The site on this Vibrio AlpA family phage regulatory protein posed a problem of mixed chemistry: a binder had to cover nonpolar side chains spread over helices and loops while accommodating the acidic and basic groups between them. Nothing was measured in the lab, and structures and outcomes alike were computed predictions.

Target sequence: MKLITLLQVKNLTGLSKTSIYKLMRNGCFPLNIKVGSRSSRWVENEVIEWSRIERLLSNFPEITSTQKRVNWGSVKRVFIS

Starting minibinder, 80 residues: PSQWRRLRFYLRVYERLSPEERAEMRELIRAFLEARGEDERDEAAVRLIRAALRFMGLRPTEEGVDDAWDFAWFFYAAEQ

Predicted starting complex, target first:
Amino acid sequence: MKLITLLQVKNLTGLSKTSIYKLMRNGCFPLNIKVGSRSSRWVENEVIEWSRIERLLSNFPEITSTQKRVNWGSVKRVFIS
Amino acid sequence: PSQWRRLRFYLRVYERLSPEERAEMRELIRAFLEARGEDERDEAAVRLIRAALRFMGLRPTEEGVDDAWDFAWFFYAAEQ
């Protein structure tokens, strides 16, 4: 497990400090951990995986339009009855 | 769970799919996209969800079905 600093997170993601902490508050970014007395670090692999997911989602089709074409009452009854 | 944890789980599932499992998902998505009637479309959606539940190891609860559907479109995006 490799731990990285905020500066390294900024370099990997291109995000500002403000954006990183906003995303963390909203449950949309890996949480940091405390190392030593007051140092905050992130797990490097989690930040890399976040960046991969963010790239994938930039090409993600609008899921709402595909959901509107499905009769969810009928479909869910197959599984949940 | 948080959006980050949910999407991370989808990525983990996607990464361990075999070539045969990926081919199955592609065919099921194609069948849904090419469906021409309401009944055919809903039936294709059921087949897609059933496969996704199996690959994810999820039970067919309300949340599991929703996750399976979201995973299917995560898979589609990852394949583009």
């Amino acid at each position: 497990m490799k731990l990285i600093t905020l500066l390294q997170v900024k370099n990997l993601t291109g995000l500002s400090k403000t954006s990183i902490y906003k995303l963390m508050r909203n449950g949309c970014f890996p949480l940091n951990i405390k190392v030593g007395s007051r140092s905050s670090r992130w797990v490097e692999n989690e930040v890399i995986e976040w960046s991969r997911i963010e790239r994938l989602l930039s090409n993600f089709p609008e899921i709402t339009s595909t959901q509107k074409r499905v009769n969810w009452g009928s479909v869910k009854r197959v599984f949940i009855s | 769970p948080s959006q980050w944890r949910r999407l991370r789980f989808y990525l983990r599932v996607y990464e361990r799919l075999s070539p045969e499992e990926r081919a199955e998902m592609r065919e099921l998505i194609r069948a849904f996209l090419e469906a021409r009637g309401e009944d055919e479309r809903d039936e294709a959606a059921v087949r897609l969800i059933r496969a996704a539940l199996r690959f994810m190891g999820l039970r067919p609860t309300e949340e599991g079905v929703d996750d399976a559907w979201d995973f299917a479109w995560f898979f589609y995006a990852a394949e583009q």

In the starting model, binder helix 1 lay against the target's G27–P30 loop and the helix bearing E46, E49, R52 and I53. Binder helices 3 and 4 met the target between L56 and I80. Each mutant was made from, and compared with, the best design so far, called the template. All changes were in the binder.

## Mutant 1: E15D, R41M

With E15D and R41M present, the binder's hold on the target was predicted to tighten. The shorter D15 kept helix 1's salt bridge to target R52. In helix 3, M41 gave up a hydrogen bond to the backbone of target R69 but lay against both R69 and V70. Removing a positive charge beside an arginine may have helped, although neither change was tested alone. This mutant became the template.

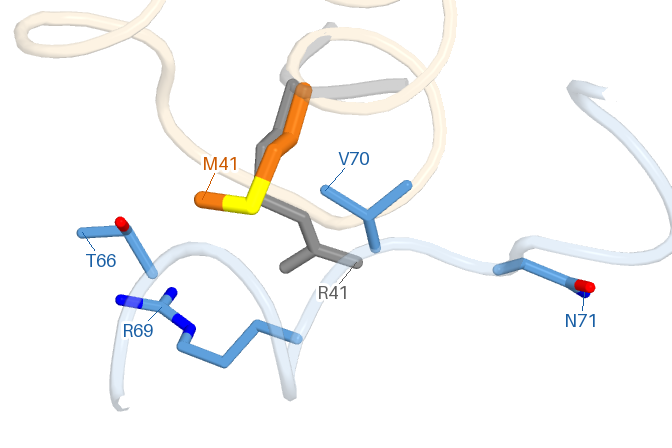
R41M beside target R69 and V70, with the old side chain in gray, the new one in orange and target residues in blue. Each close-up shows one of several predicted models, with close polar atoms joined by dashes; the discussion ignores those that don't recur across predictions.

## Mutant 2: W73Q

For W73Q, the computed binding call was about unchanged. Glutamine in helix 4 still touched target I63, as tryptophan had, and binder W69 gained a hydrogen bond to target Q67, while helix 3 lost contacts with target V70 and W72. The large ring appeared dispensable here, but the template kept W73.

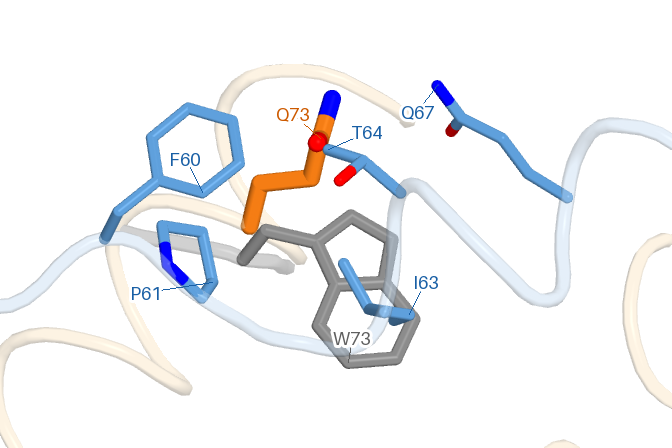
W73Q near target F60, I63 and Q67.

## Mutant 3: L11R, W69F

In the L11R, W69F mutant, predicted recognition of the target was far poorer. L11 in helix 1 had rested against target E49, R52 and I53. Arginine still reached I53 but put a positive charge near R52, whose salt bridge to binder D15 disappeared. Binder F69 retained the contacts with target Q67 and W72, making repulsion at position 11 the likelier cause. Neither change was kept.

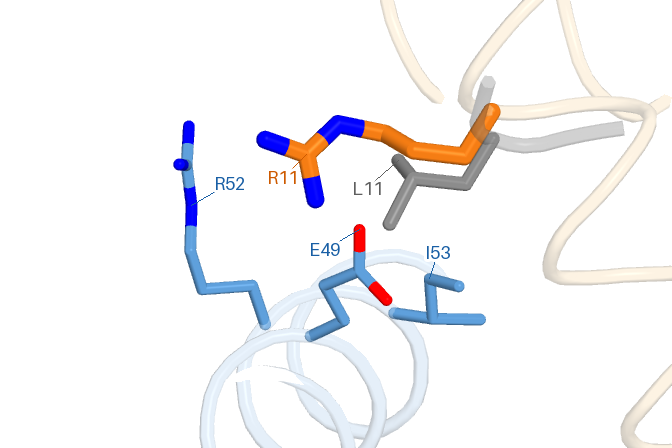
L11R with target E49, R52 and I53.

## Mutant 4: L11F, A77V

With L11F and A77V on the binder, modelled affinity fell far below the template's. F11 touched target E49 and I53 but not R52, which again lost its salt bridge to binder D15. In helix 4, V77 stayed on target F60 and exchanged L56 for L57 and I63. Both changes were nonpolar, suggesting a problem of size or shape.

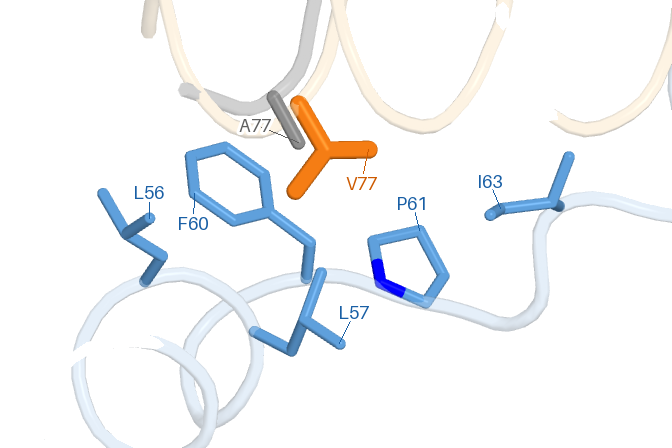
A77V among target L56, L57, F60 and I63.

## Mutant 5: Q3L, L11F

The Q3L, L11F mutant seemed, in the prediction, to bind much less strongly than the template. Binder L3 preserved the main-chain hydrogen bond to target G27 and the contact with C28. F11 kept leucine's partners and also reached target L56, while binder F74 shifted from L56 to target L57. The new ring may have crowded helix 4, but the contacts did not clearly explain so large a loss.

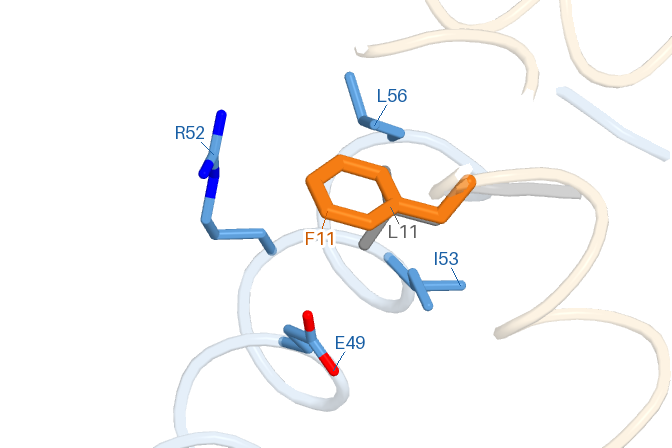
L11F with target E49, R52, I53 and L56.

## Mutant 6: E62F, A77Y

Given E62F and A77Y, both in helix 4, the binder's grip was expected to loosen greatly. F62 still lay against target K76 and I80 but could not form glutamate's salt bridge to the lysine. Y77 kept target F60 and lost L56. Tyrosine may have been too bulky for a spot where alanine allowed close approach, though the two effects were not separated.

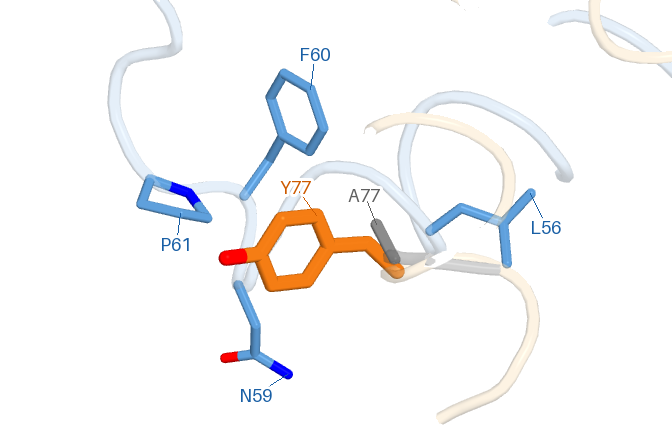
A77Y near target L56 and F60.

## Mutant 7: Q3R, R8K, W69F

The computed call for Q3R, R8K and W69F was weaker binding than the template's. Binder R3 and F69 retained their predecessors' contacts, and K8 kept the salt bridge to target E46 while losing touch with E49. Binder L11 also parted from target R52, and binder F74 from target L56. These small packing losses may have added up.

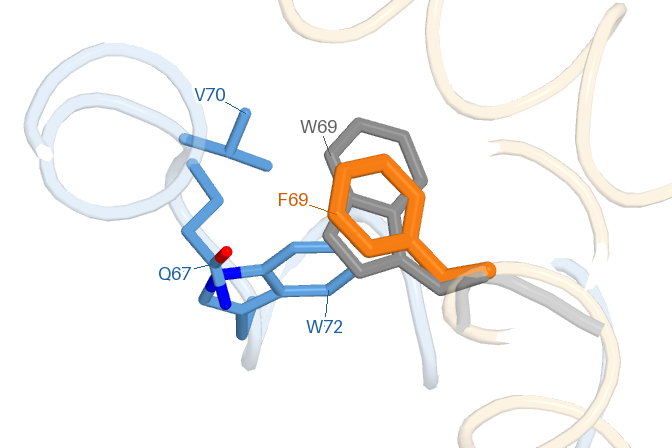
W69F with target Q67, V70 and W72.

## Mutant 8: L11Q, F74L

In the mutant carrying L11Q and F74L, modelled recognition was much poorer. The polar Q11 stayed against target R52 and I53 but left E49. In helix 4, F74 had touched target L56, whereas the smaller leucine found no consistent partner. Both changes plausibly thinned the nonpolar cover over the same target helix.

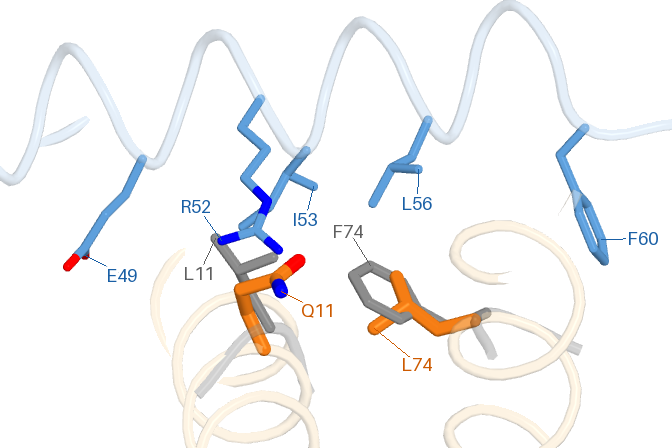
L11Q and F74L with target E49, R52, I53 and L56.

## Mutant 9: F32I, D42P, E62A

With F32I, D42P and E62A, predicted affinity rose above the template's. I32 in helix 2 left target V70 and only grazed T66 and R69. P42 in helix 3 lost the hydrogen bond to the backbone of target N71, and A62 lost the salt bridge to target K76. Elsewhere, binder A35 gained a backbone hydrogen bond to target R69, and binder W73 reached target F60. Since each changed residue lost contact, the benefit may have come indirectly, from better seating. All three changes entered the template.

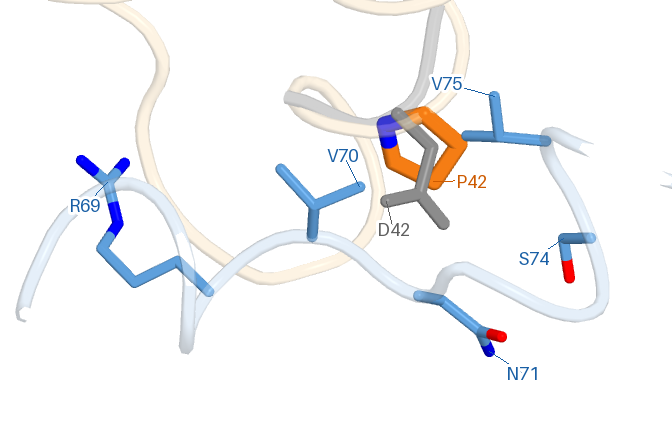
D42P near target N71 and V75.

## Mutant 10: W4Y, L11I, W69F

The W4Y, L11I, W69F mutant was predicted to bind far less strongly than the template. It could not be placed reliably on the target, so its contacts were unknown. Binder W4 had nestled among target C28, F29, P30, E46, E49, W50 and I53, and binder W69 had hydrogen-bonded to target Q67. Shrinking both rings while altering the branching at position 11 may have weakened several anchors together.

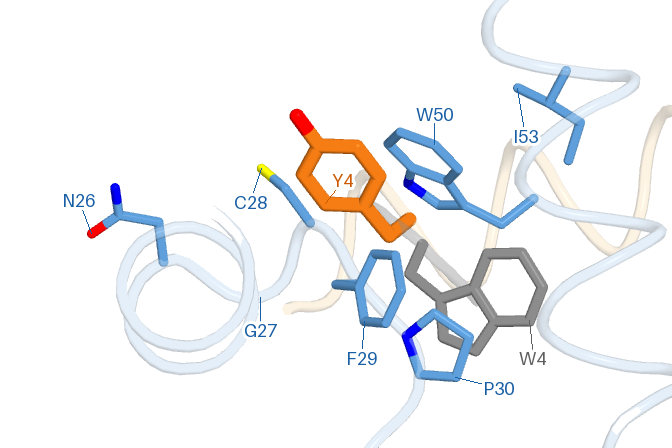
W4Y, with the mutant laid onto the earlier design's pose, near target F29, P30, W50 and I53.

## Mutant 11: L7H, F74V

With L7H and F74V in place, the modelled hold loosened sharply. H7 in helix 1 kept target I53 and added L57, but brought a polar ring against those aliphatic side chains. V74 lost phenylalanine's contacts with target I53 and L56 and merely brushed L57. The nonpolar patch around I53 was probably less well matched from both sides.

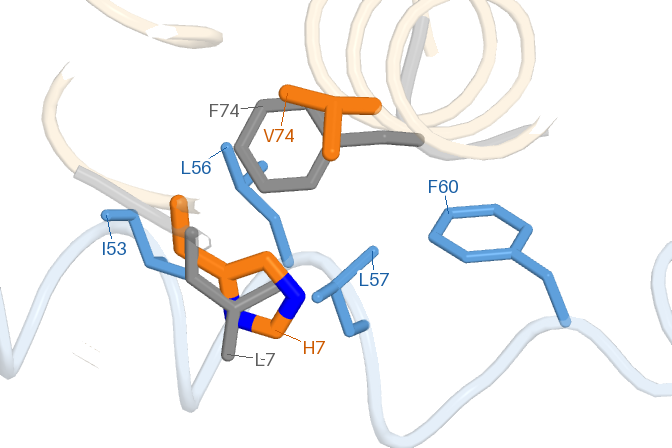
L7H and F74V with target I53, L56 and L57.

## Mutant 12: I32R, L53A

For I32R with L53A, the computed call was greatly weakened binding. No dependable arrangement of the complex emerged. In the template, I32 had sat at the edge of target T66 and R69, and L53 in helix 3 had leaned on target F79. A new positive charge near R69, lost packing on F79 or a less stable binder fold could each have contributed.

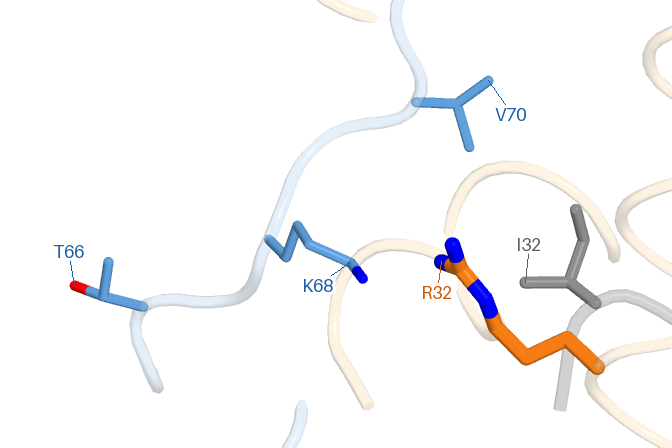
I32R near target T66, K68 and V70.

## Mutant 13: L11R

With L11R as the only change, predicted recognition was far poorer. Arginine kept none of leucine's contacts with target E49, R52 and I53. The losses spread along helix 1: binder W4 left target C28 and I53, and binder R12 lost its salt bridge to target E49. This change alone was enough for a large drop, probably because a long cation suited neither the nonpolar I53 nor the positive R52.

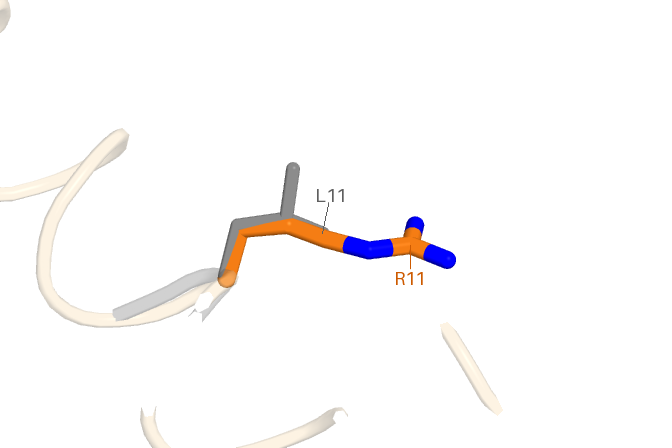
L11R, with the old binder laid onto the new pose and no target residue close enough to be drawn.

## Mutant 14: P42D

With P42D on the binder, computed affinity increased over the template's. Proline had only skimmed target N71 and V75. The restored aspartate settled against both and recovered the hydrogen bond to the N71 backbone, which proline's side chain cannot make. This suggested that mutant 9 had improved despite its proline, through F32I, E62A or both. P42D was carried into the template.

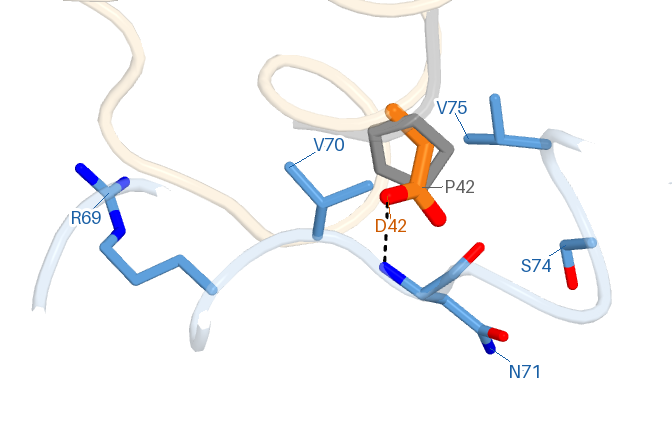
P42D near target N71 and V75.

## Mutant 15: R50M, A77L

The R50M, A77L mutant appeared, as modelled, to bind much less strongly than the template. R50 in helix 3 had lain against target F79, an aromatic ring that can favor a nearby cation, whereas methionine made no lasting contact. L77 still touched target L56 and F60, but binder W69 lost its hydrogen bond to target Q67 and binder Y76 left target P61. Extra bulk may have shifted helix 4, although R50M could equally have been responsible.

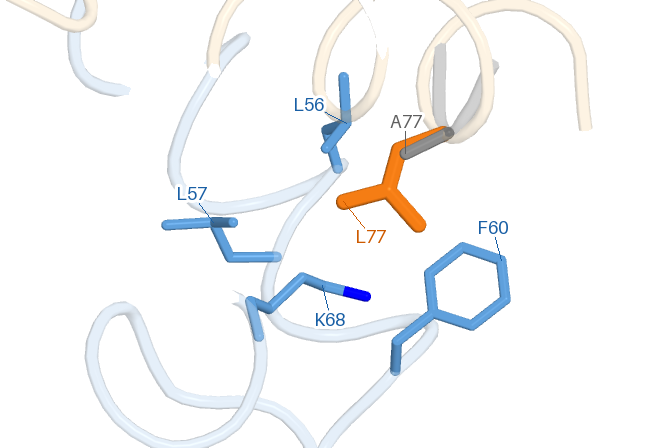
A77L near target L56, L57 and F60, with the old binder laid onto the new pose.

## Mutant 16: I32H, M41Y, D66Y

Given I32H, M41Y and D66Y, the binder's hold was predicted to slacken greatly. H32 scarcely reached target V70, and Y41 hydrogen-bonded to target R69 but lost V70. In helix 4, Y66 replaced the salt bridge to target K76 with a hydrogen bond and contacts with W72 and K76. Binder A35 and W69 also lost their hydrogen bonds to the target. The new aromatic contacts apparently did not make up for the polar pairings lost.

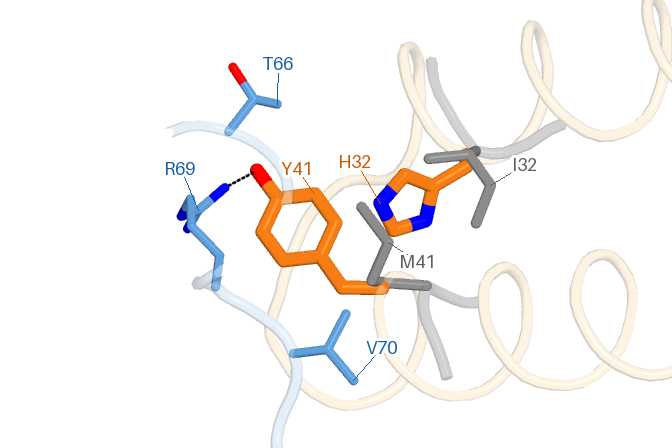
M41Y and I32H with target T66, R69 and V70.

## Mutant 17: Q3E, W4E, M41R

For Q3E, W4E and M41R, the predicted call was far weaker binding than the template's. Binder E3 and E4 kept their main-chain hydrogen bonds to target G27, but E3 left C28, and E4 lost tryptophan's reach to target E46, E49, W50 and I53. A carboxylate was probably a poor match for that partly acidic, partly nonpolar pocket. Binder R41 also returned a positive charge beside target R69, so the loss could not be assigned to one change.

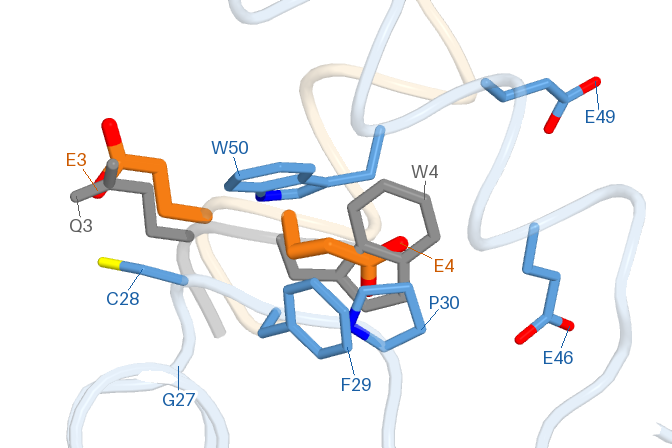
W4E and Q3E with target G27, C28, E46, E49 and W50.

## What the target wanted

The best design overall was mutant 14, predicted to bind far better than the start. It carried E15D, F32I, R41M and E62A.

Final sequence: PSQWRRLRFYLRVYDRLSPEERAEMRELIRAILEARGEDEMDEAAVRLIRAALRFMGLRPTAEGVDDAWDFAWFFYAAEQ

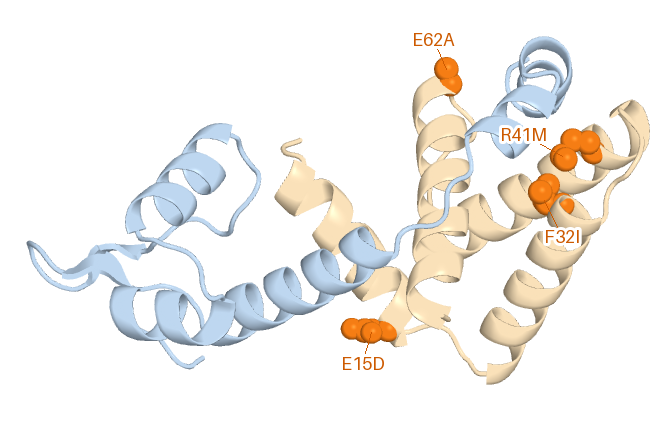
The whole final complex, with the target in pale blue, the binder in pale orange and side chains that differ from the start as orange spheres.

On binder helix 1, the predictions favored a large aromatic residue at 4, spanning the target's loop and helix, and leucines at 7 and 11 against target I53. Binder R8, R12 and D15 flanked these with charges complementary to target E46, E49 and R52. Every mutant replacing L11 fared far worse, although only arginine was tested alone.

On helix 3, they favored a neutral, flexible methionine at 41 beside target R69 and aspartate at 42 for the target N71 backbone, with binder R50 and L53 retained on target F79. On helix 4, the favored designs paired binder D66 with target K76, W69 with target Q67 and W72, and an aromatic F74 and small A77 with target L56. Binder position 73 tolerated glutamine, and neither a ring at 32 nor a salt bridge from 62 appeared necessary.

The predictions argued against positive charge near target R52 or R69, polar or smaller replacements for the nonpolar anchors, proline at binder position 42 and added bulk at 77. Most of these preferences were inferred from combined changes, and only L11R, P42D and W73Q were tested singly.